Side-chain edits in a nanobody against leucine-rich repeat-containing protein 20-like

A surface of loops and helices presents backbone, charged groups and hydrocarbon side by side, and a binder must repay the cost of displacing water from that mixture. Here the surface belongs to leucine-rich repeat-containing protein 20-like from Elasmobranchii, possibly a single domain of it, and the binder is a 115-residue nanobody. All structures and effects on binding come from computation, and none is measured.

Target sequence: MAKDAARVARIVNETVEEGKNSLDLSNCKLTTFPVALFKVMKNVVANIHVISLENNELKLISGEFMTNFNQVRELNLAGNYLNHLPDEVKSLAHLTSINLARNKFSVFPHQLTELTTLETINLEENQITEIPVDSLASMPFLKLLNMKSNPLSSDSQRTQQSVLTFELLTRDE

Starting nanobody: QLQLVESGGGLVQAGGSMRLSCAASRNDKLDKMGWHRQAPGKQRELVAKIEGETTDYADSVKGRFTISRDNTKNTVYLQMNSLKVEDTAVYYCAAVNMRLNKHYWGQGTQVTVSS

Predicted complex (target, then binder):
Amino acid sequence: MAKDAARVARIVNETVEEGKNSLDLSNCKLTTFPVALFKVMKNVVANIHVISLENNELKLISGEFMTNFNQVRELNLAGNYLNHLPDEVKSLAHLTSINLARNKFSVFPHQLTELTTLETINLEENQITEIPVDSLASMPFLKLLNMKSNPLSSDSQRTQQSVLTFELLTRDE
Amino acid sequence: QLQLVESGGGLVQAGGSMRLSCAASRNDKLDKMGWHRQAPGKQRELVAKIEGETTDYADSVKGRFTISRDNTKNTVYLQMNSLKVEDTAVYYCAAVNMRLNKHYWGQGTQVTVSS
């Protein structure tokens, strides 16, 4: 806790002082995104385009996180305990890439199909059985959906080949 | 309701050139626009996209196709040079309004490249 809190503070200070466009809080043992950081970073949030919270202990990600970091283009939430996304994920109007690999999703996070700018979605190693093929196929810039290591139903595997507009990865290596 | 209307398709000989246009029916902001194509029996594929000054292309068309836009007319173009028979497809325009989280598709225009 003390080492992790000090590391978080150092990274945030560097981000603010150096005017970085990325925030890397991976491997910080976070159980929540610290609310105090919204105030500390208030003057730089508009510049943050890349965020990693990979390999933490998050069970949820707040709507306040989404509305504050609304300029983000790449969001890495892999390696947490997430099973849903807040509806405020729609505030990420510039999002092109989201990594949700190695989480606890059992239902496809449908909010992603409403993010019109998405190009890549990684949901590898979750517990998802169904893919909303029609909604995904209508997304104009989606090019890659990684669903490897998910218990996809036979219907989901068979039907998507006939209507896909994007690359779908389902085969484990 | 905003509509995207493609034009400029038709028949062209291999090695020739063709320019597609896609006009929006209203002057709503369209932050990202692109062209897709679907050949008979194939999946629809993204051919080119433009967001601000940034462009990106499928490998199969790099160096031959150029996407551009005229923001004053809310129109996107696809200049297609050195056309090949494998470029034969229905070409679709797509666009996104980021503020509204809405996307739009055109109805498509046929491009046929004869040998």

Numbering is sequential along each chain and follows no antibody scheme. Target residues are labelled as such, and all others are the binder's. Each mutant is made from and compared with the parent, the best design up to that point.

H103A in CDR3 strengthens predicted binding. His103 lies against target Thr116, Ser138 and Pro140 and hydrogen-bonds to the serine's backbone, whereas alanine keeps only the threonine and proline contacts. The imidazole may cost more in crowding or desolvation than its bond returns. This mutant becomes the parent.

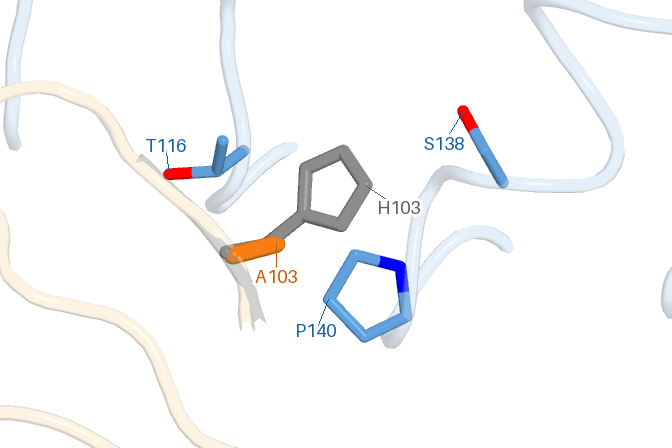
H103A with target Thr116, Ser138 and Pro140, showing the old side chain in gray, the new in orange and target residues in blue. Throughout, dashed lines are the polar contacts of just the one model drawn; the description keeps to bonds found in a majority of the models.

N101V in CDR3 is computed to be strongly unfavorable. Asn101 hydrogen-bonds to target Thr116 and the backbone of target Glu114. A valine side chain cannot do so, which may explain why the mutant has no reliable bound structure.

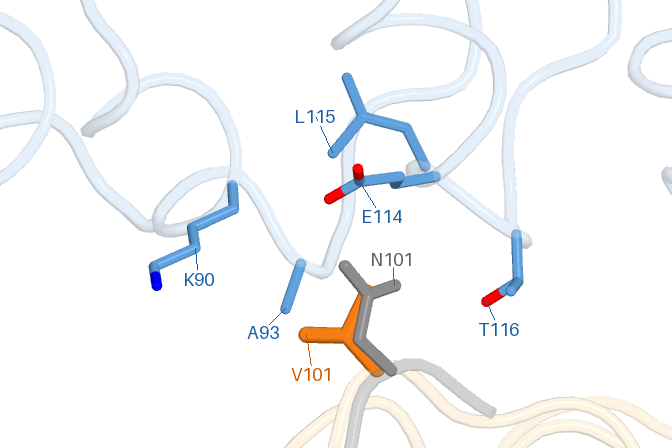
N101V with target Lys90, Ala93, Glu114, Leu115 and Thr116.

With K32N in CDR1 and D56L in CDR2, modelled binding drops sharply, and the binder's placement becomes uncertain. Lys32 forms a salt bridge with target Glu119 and rests on target Phe141, while Asp56 has no consistent partner. Losing the salt bridge is a plausible cause, but the edits' effects cannot be separated.

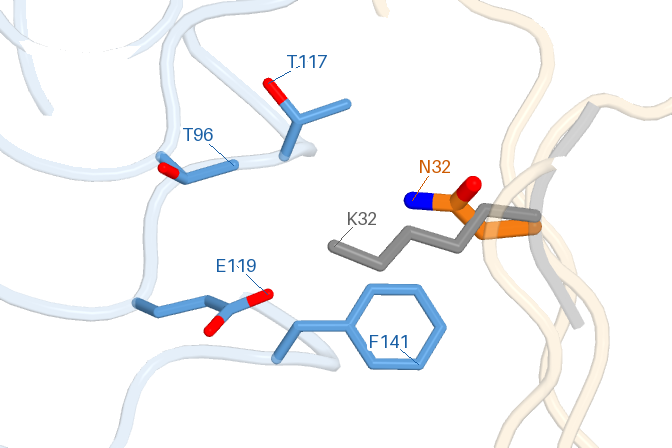
K32N, overlaid on the parent's pose, with target Thr96, Thr117, Glu119 and Phe141.

V96Q in CDR3 is expected to leave the nanobody binding less tightly. Val96 sits against target Thr116 and Phe141. Glutamine keeps these contacts, hydrogen-bonds to that threonine and reaches target Thr117, and gains elsewhere include a salt bridge from Asp56 to target Lys143. Burying a polar amide beside an aromatic ring may cost more than these additions provide.

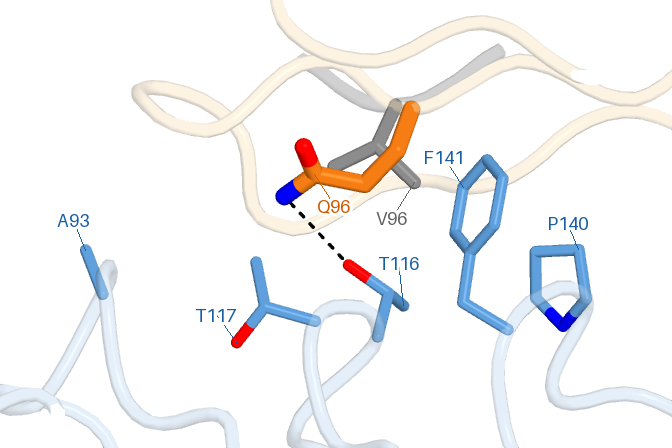
V96Q with target Ala93, Thr116, Thr117, Pro140 and Phe141.

G34L in CDR1 greatly weakens predicted binding. Gly34 only grazes target Phe141, and with leucine no dependable complex emerges. The absence of a side chain probably leaves room that the target's ring or neighboring binder residues need.

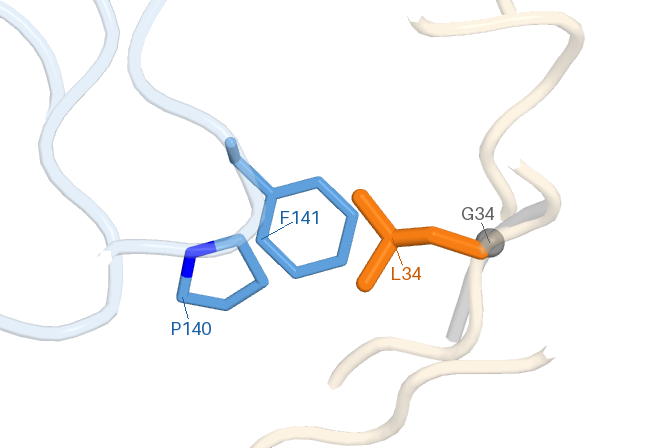
G34L, overlaid on the parent's pose, with target Pro140 and Phe141.

A94Y with M98S, both in CDR3, is computed to be highly unfavorable. In the parent, Ala94 lightly brushes target Pro140 and Met98 lies on target Thr117, but the mutant cannot be placed with confidence. Tyrosine may crowd the proline, serine may forfeit useful packing, or both.

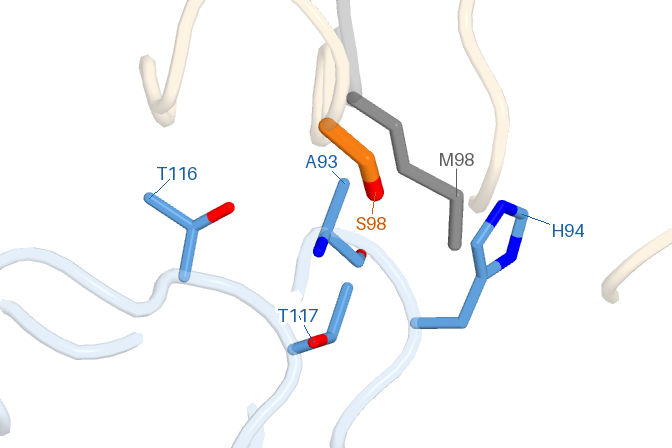
M98S, overlaid on the parent's pose, with target Ala93, His94, Thr116 and Thr117.

With D56I, modelled binding drops. Neither side chain contacts the target consistently, and Lys49 is no longer near the like charge of target Lys143, which should if anything help. The contacts do not explain this loss.

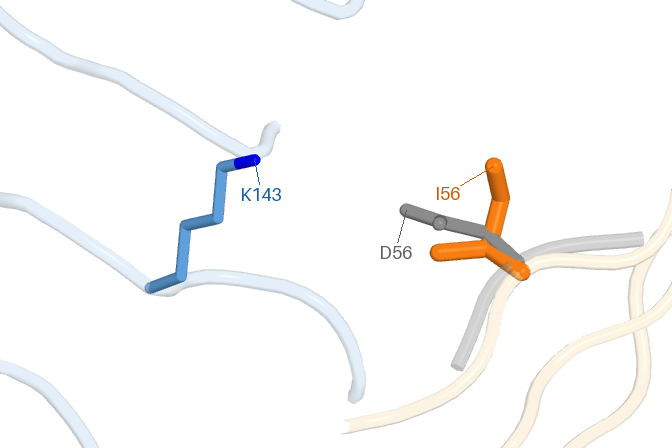
D56I with target Lys143.

K32V is expected to loosen binding. Valine still meets target Phe141 but gives up the salt bridge to target Glu119. Asp56 pairs with target Lys143, and Lys49 no longer sits close to that charge, yet these changes apparently fail to replace the lost ion pair.

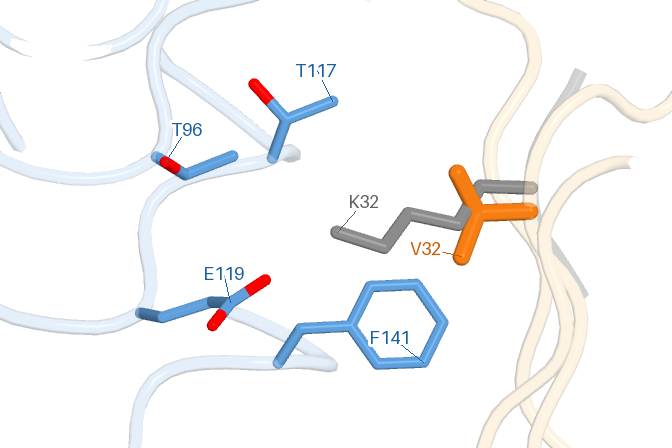
K32V with target Thr96, Thr117, Glu119 and Phe141.

N101Y severely weakens predicted binding and yields no trustworthy bound structure. Tyrosine can form hydrogen bonds, but its rigid ring probably cannot put the hydroxyl where the asparagine amide meets target Glu114 and Thr116.

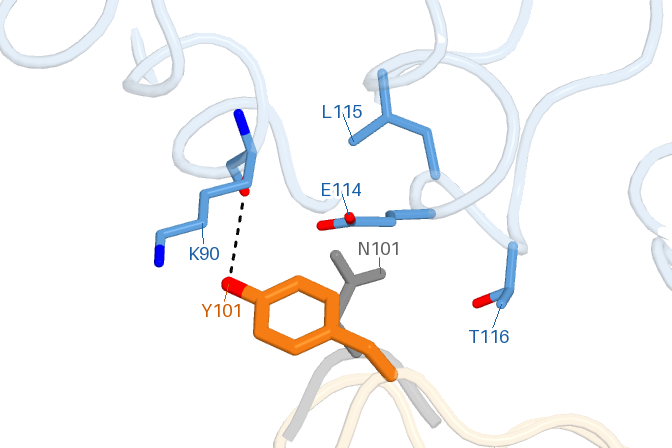
N101Y with target Lys90, Glu114, Leu115 and Thr116.

N101V with A103T is computed to be strongly unfavorable, leaving the complex poorly defined. Valine removes the hydrogen-bonding amide, while threonine adds a branch where Ala103 meets target Thr116 and Pro140. Since N101V alone causes a large loss, this mutant says little about threonine.

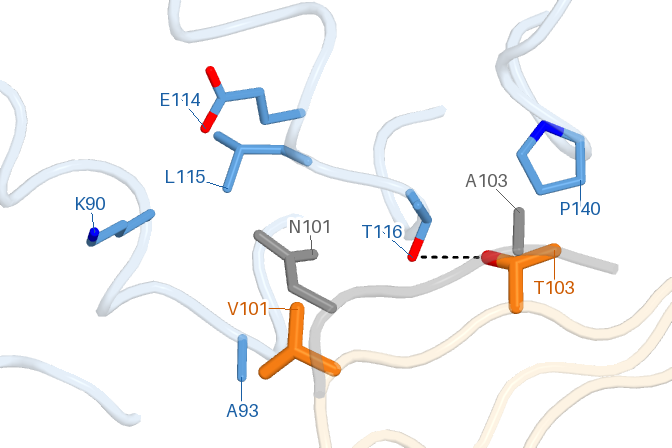
N101V and A103T with target Lys90, Ala93, Glu114, Leu115, Thr116 and Pro140.

With M33F in CDR1, modelled binding rises. Methionine and phenylalanine both make only glancing contact with target Phe141, although framework Trp105 now also leans on target Ser138. The benefit may be indirect, arising from packing within the nanobody. M33F joins H103A in the parent.

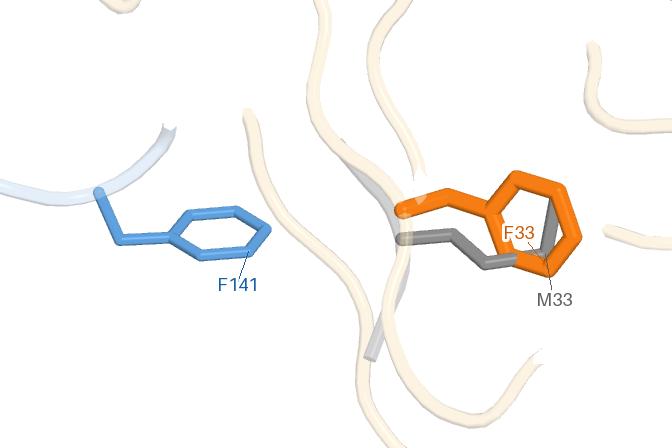
M33F with target Phe141.

A94K is expected to leave the nanobody binding far less tightly. Ala94 just reaches target Pro140, and the lysine mutant has no reliable placement. As may be true of tyrosine here, the larger side chain probably lacks room, and burying its charge would add a further cost.

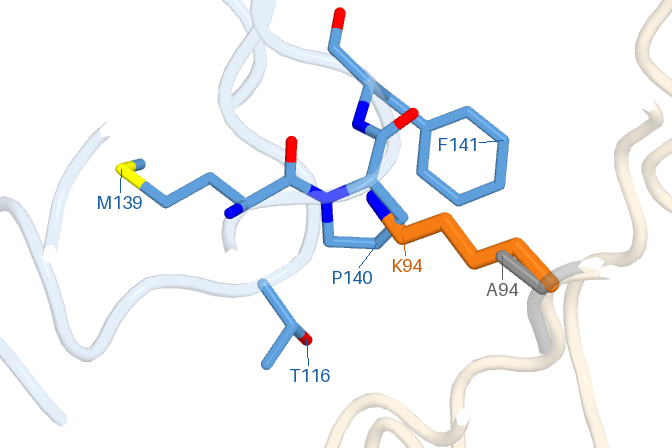
A94K, overlaid on the parent's pose, with target Thr116, Met139, Pro140 and Phe141.

R99E with N101Q, both in CDR3, greatly strengthens predicted binding. Arg99 has no lasting contact, and Glu99 only skims target Ala93. Gln101 keeps the hydrogen bond to target Thr116, lies against target Leu115, and trades the backbone of target Glu114 for that of target Lys90, Leu92 and Thr116. Elsewhere, Arg44 bonds to the backbone of target Ala137 and Met98 reaches target Ala93, while packing is lost between Ala103 and target Thr116 and between Trp105 and target Ser138. An extra methylene plausibly carries the amide to better backbone partners, though neither edit is tested alone. Both pass into the parent.

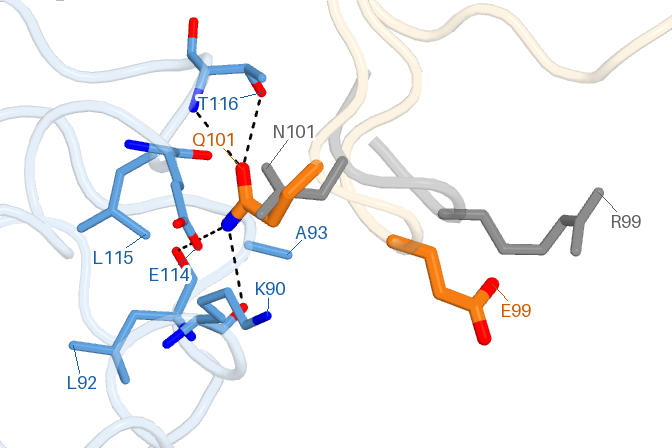
N101Q and R99E with target Lys90, Leu92, Ala93, Glu114, Leu115 and Thr116.

K32S is computed to be unfavorable. Like valine, serine touches target Phe141 but cannot form the salt bridge to target Glu119, again suggesting that the charge matters. Gln43 also loses its bond to the backbone of target Leu164. New contacts from Gln38, Asp56 and Val96 to target Ser162, Lys143 and Pro140, respectively, do not appear to compensate.

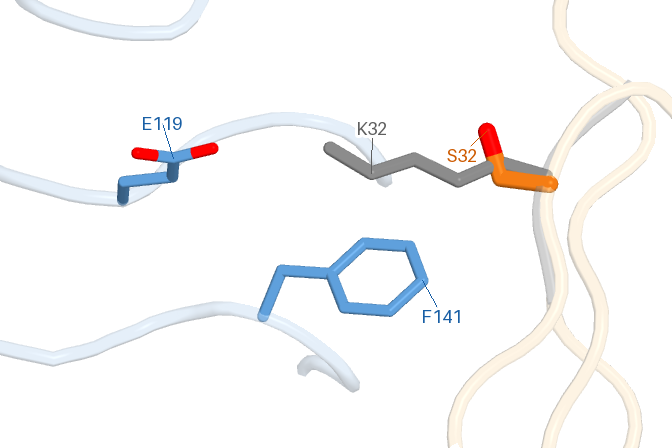
K32S with target Glu119 and Phe141.

With M98I, modelled binding falls. Isoleucine retains methionine's contacts with target Ala93 and Thr117 and adds target His94, and the framework gains contacts too. However, Gln101 loses its bond to the backbone of target Leu92, so the branched side chain may disturb the seating of CDR3.

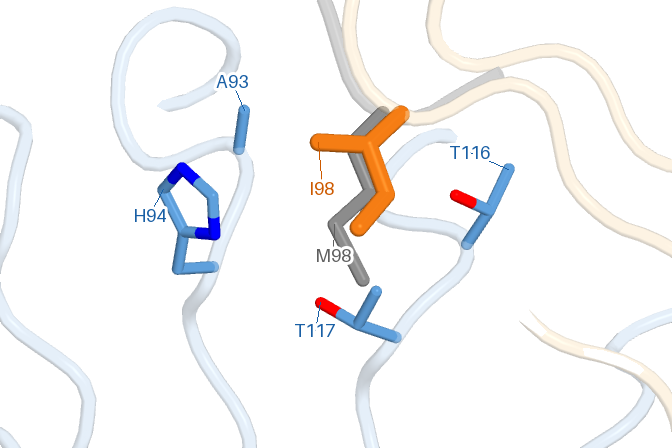
M98I with target Ala93, His94, Thr116 and Thr117.

N97T in CDR3 is expected to make binding much weaker. Asn97 has marginal contact with target Thr116, and threonine has no regular partner. Gln43 and Met98 gain packing, but Arg44 leaves target Thr165 and Trp105 loses its bond to the backbone of target Ser138. These scattered changes suggest that Asn97 supports the loop's shape.

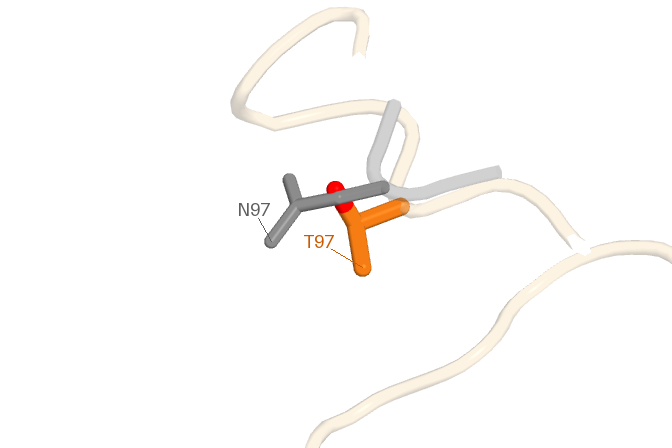
N97T, with no target residue near enough to draw.

F33W leaves predicted binding about as it is. Either ring scarcely meets target Phe141, although tryptophan restores the packing of Trp105 against target Ser138. The larger ring seems tolerated without clear benefit, and the parent keeps Phe33.

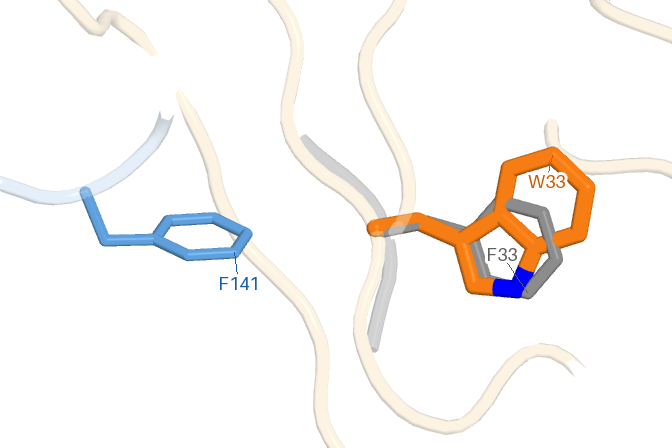
F33W with target Phe141.

The best design in the series carries M33F, R99E, N101Q and H103A. It ranks far above the start in predicted binding, and its interface is modelled with confidence.

Final nanobody: QLQLVESGGGLVQAGGSMRLSCAASRNDKLDKFGWHRQAPGKQRELVAKIEGETTDYADSVKGRFTISRDNTKNTVYLQMNSLKVEDTAVYYCAAVNMELQKAYWGQGTQVTVSS

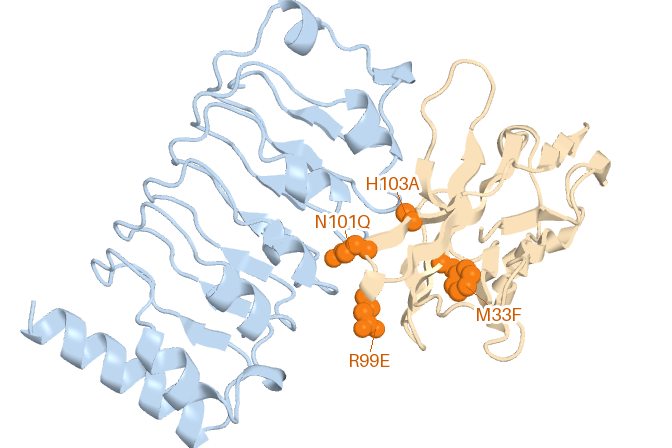
The whole final complex, with the target in pale blue, the binder in pale orange and side chains that differ from the start as orange spheres.

The predictions favor a close, largely nonpolar fit around target Pro140 and Phe141. His36, Ala103 and Trp105 cover the proline, while Leu46, Val96, Lys32 and Lys49 meet the phenylalanine. Both lysines also pair with target Glu119, and every mutant lacking the charge at position 32 fares worse. The target's backbone accepts or supplies hydrogen bonds with framework His36, Gln43, Arg44 and Trp105, none of them varied here. In CDR3, the favored arrangement is an amide at 101, best as glutamine alongside Glu99, with unbranched methionine at 98, valine at 96 and alanine at 103. Residues with little direct contact also count, with a preference for an aromatic ring at 33, aspartate at 56 and asparagine at 97. The predictions argue against bulk at 34 and 94, valine or tyrosine at 101, glutamine at 96, and judging an edit solely by the contacts it adds.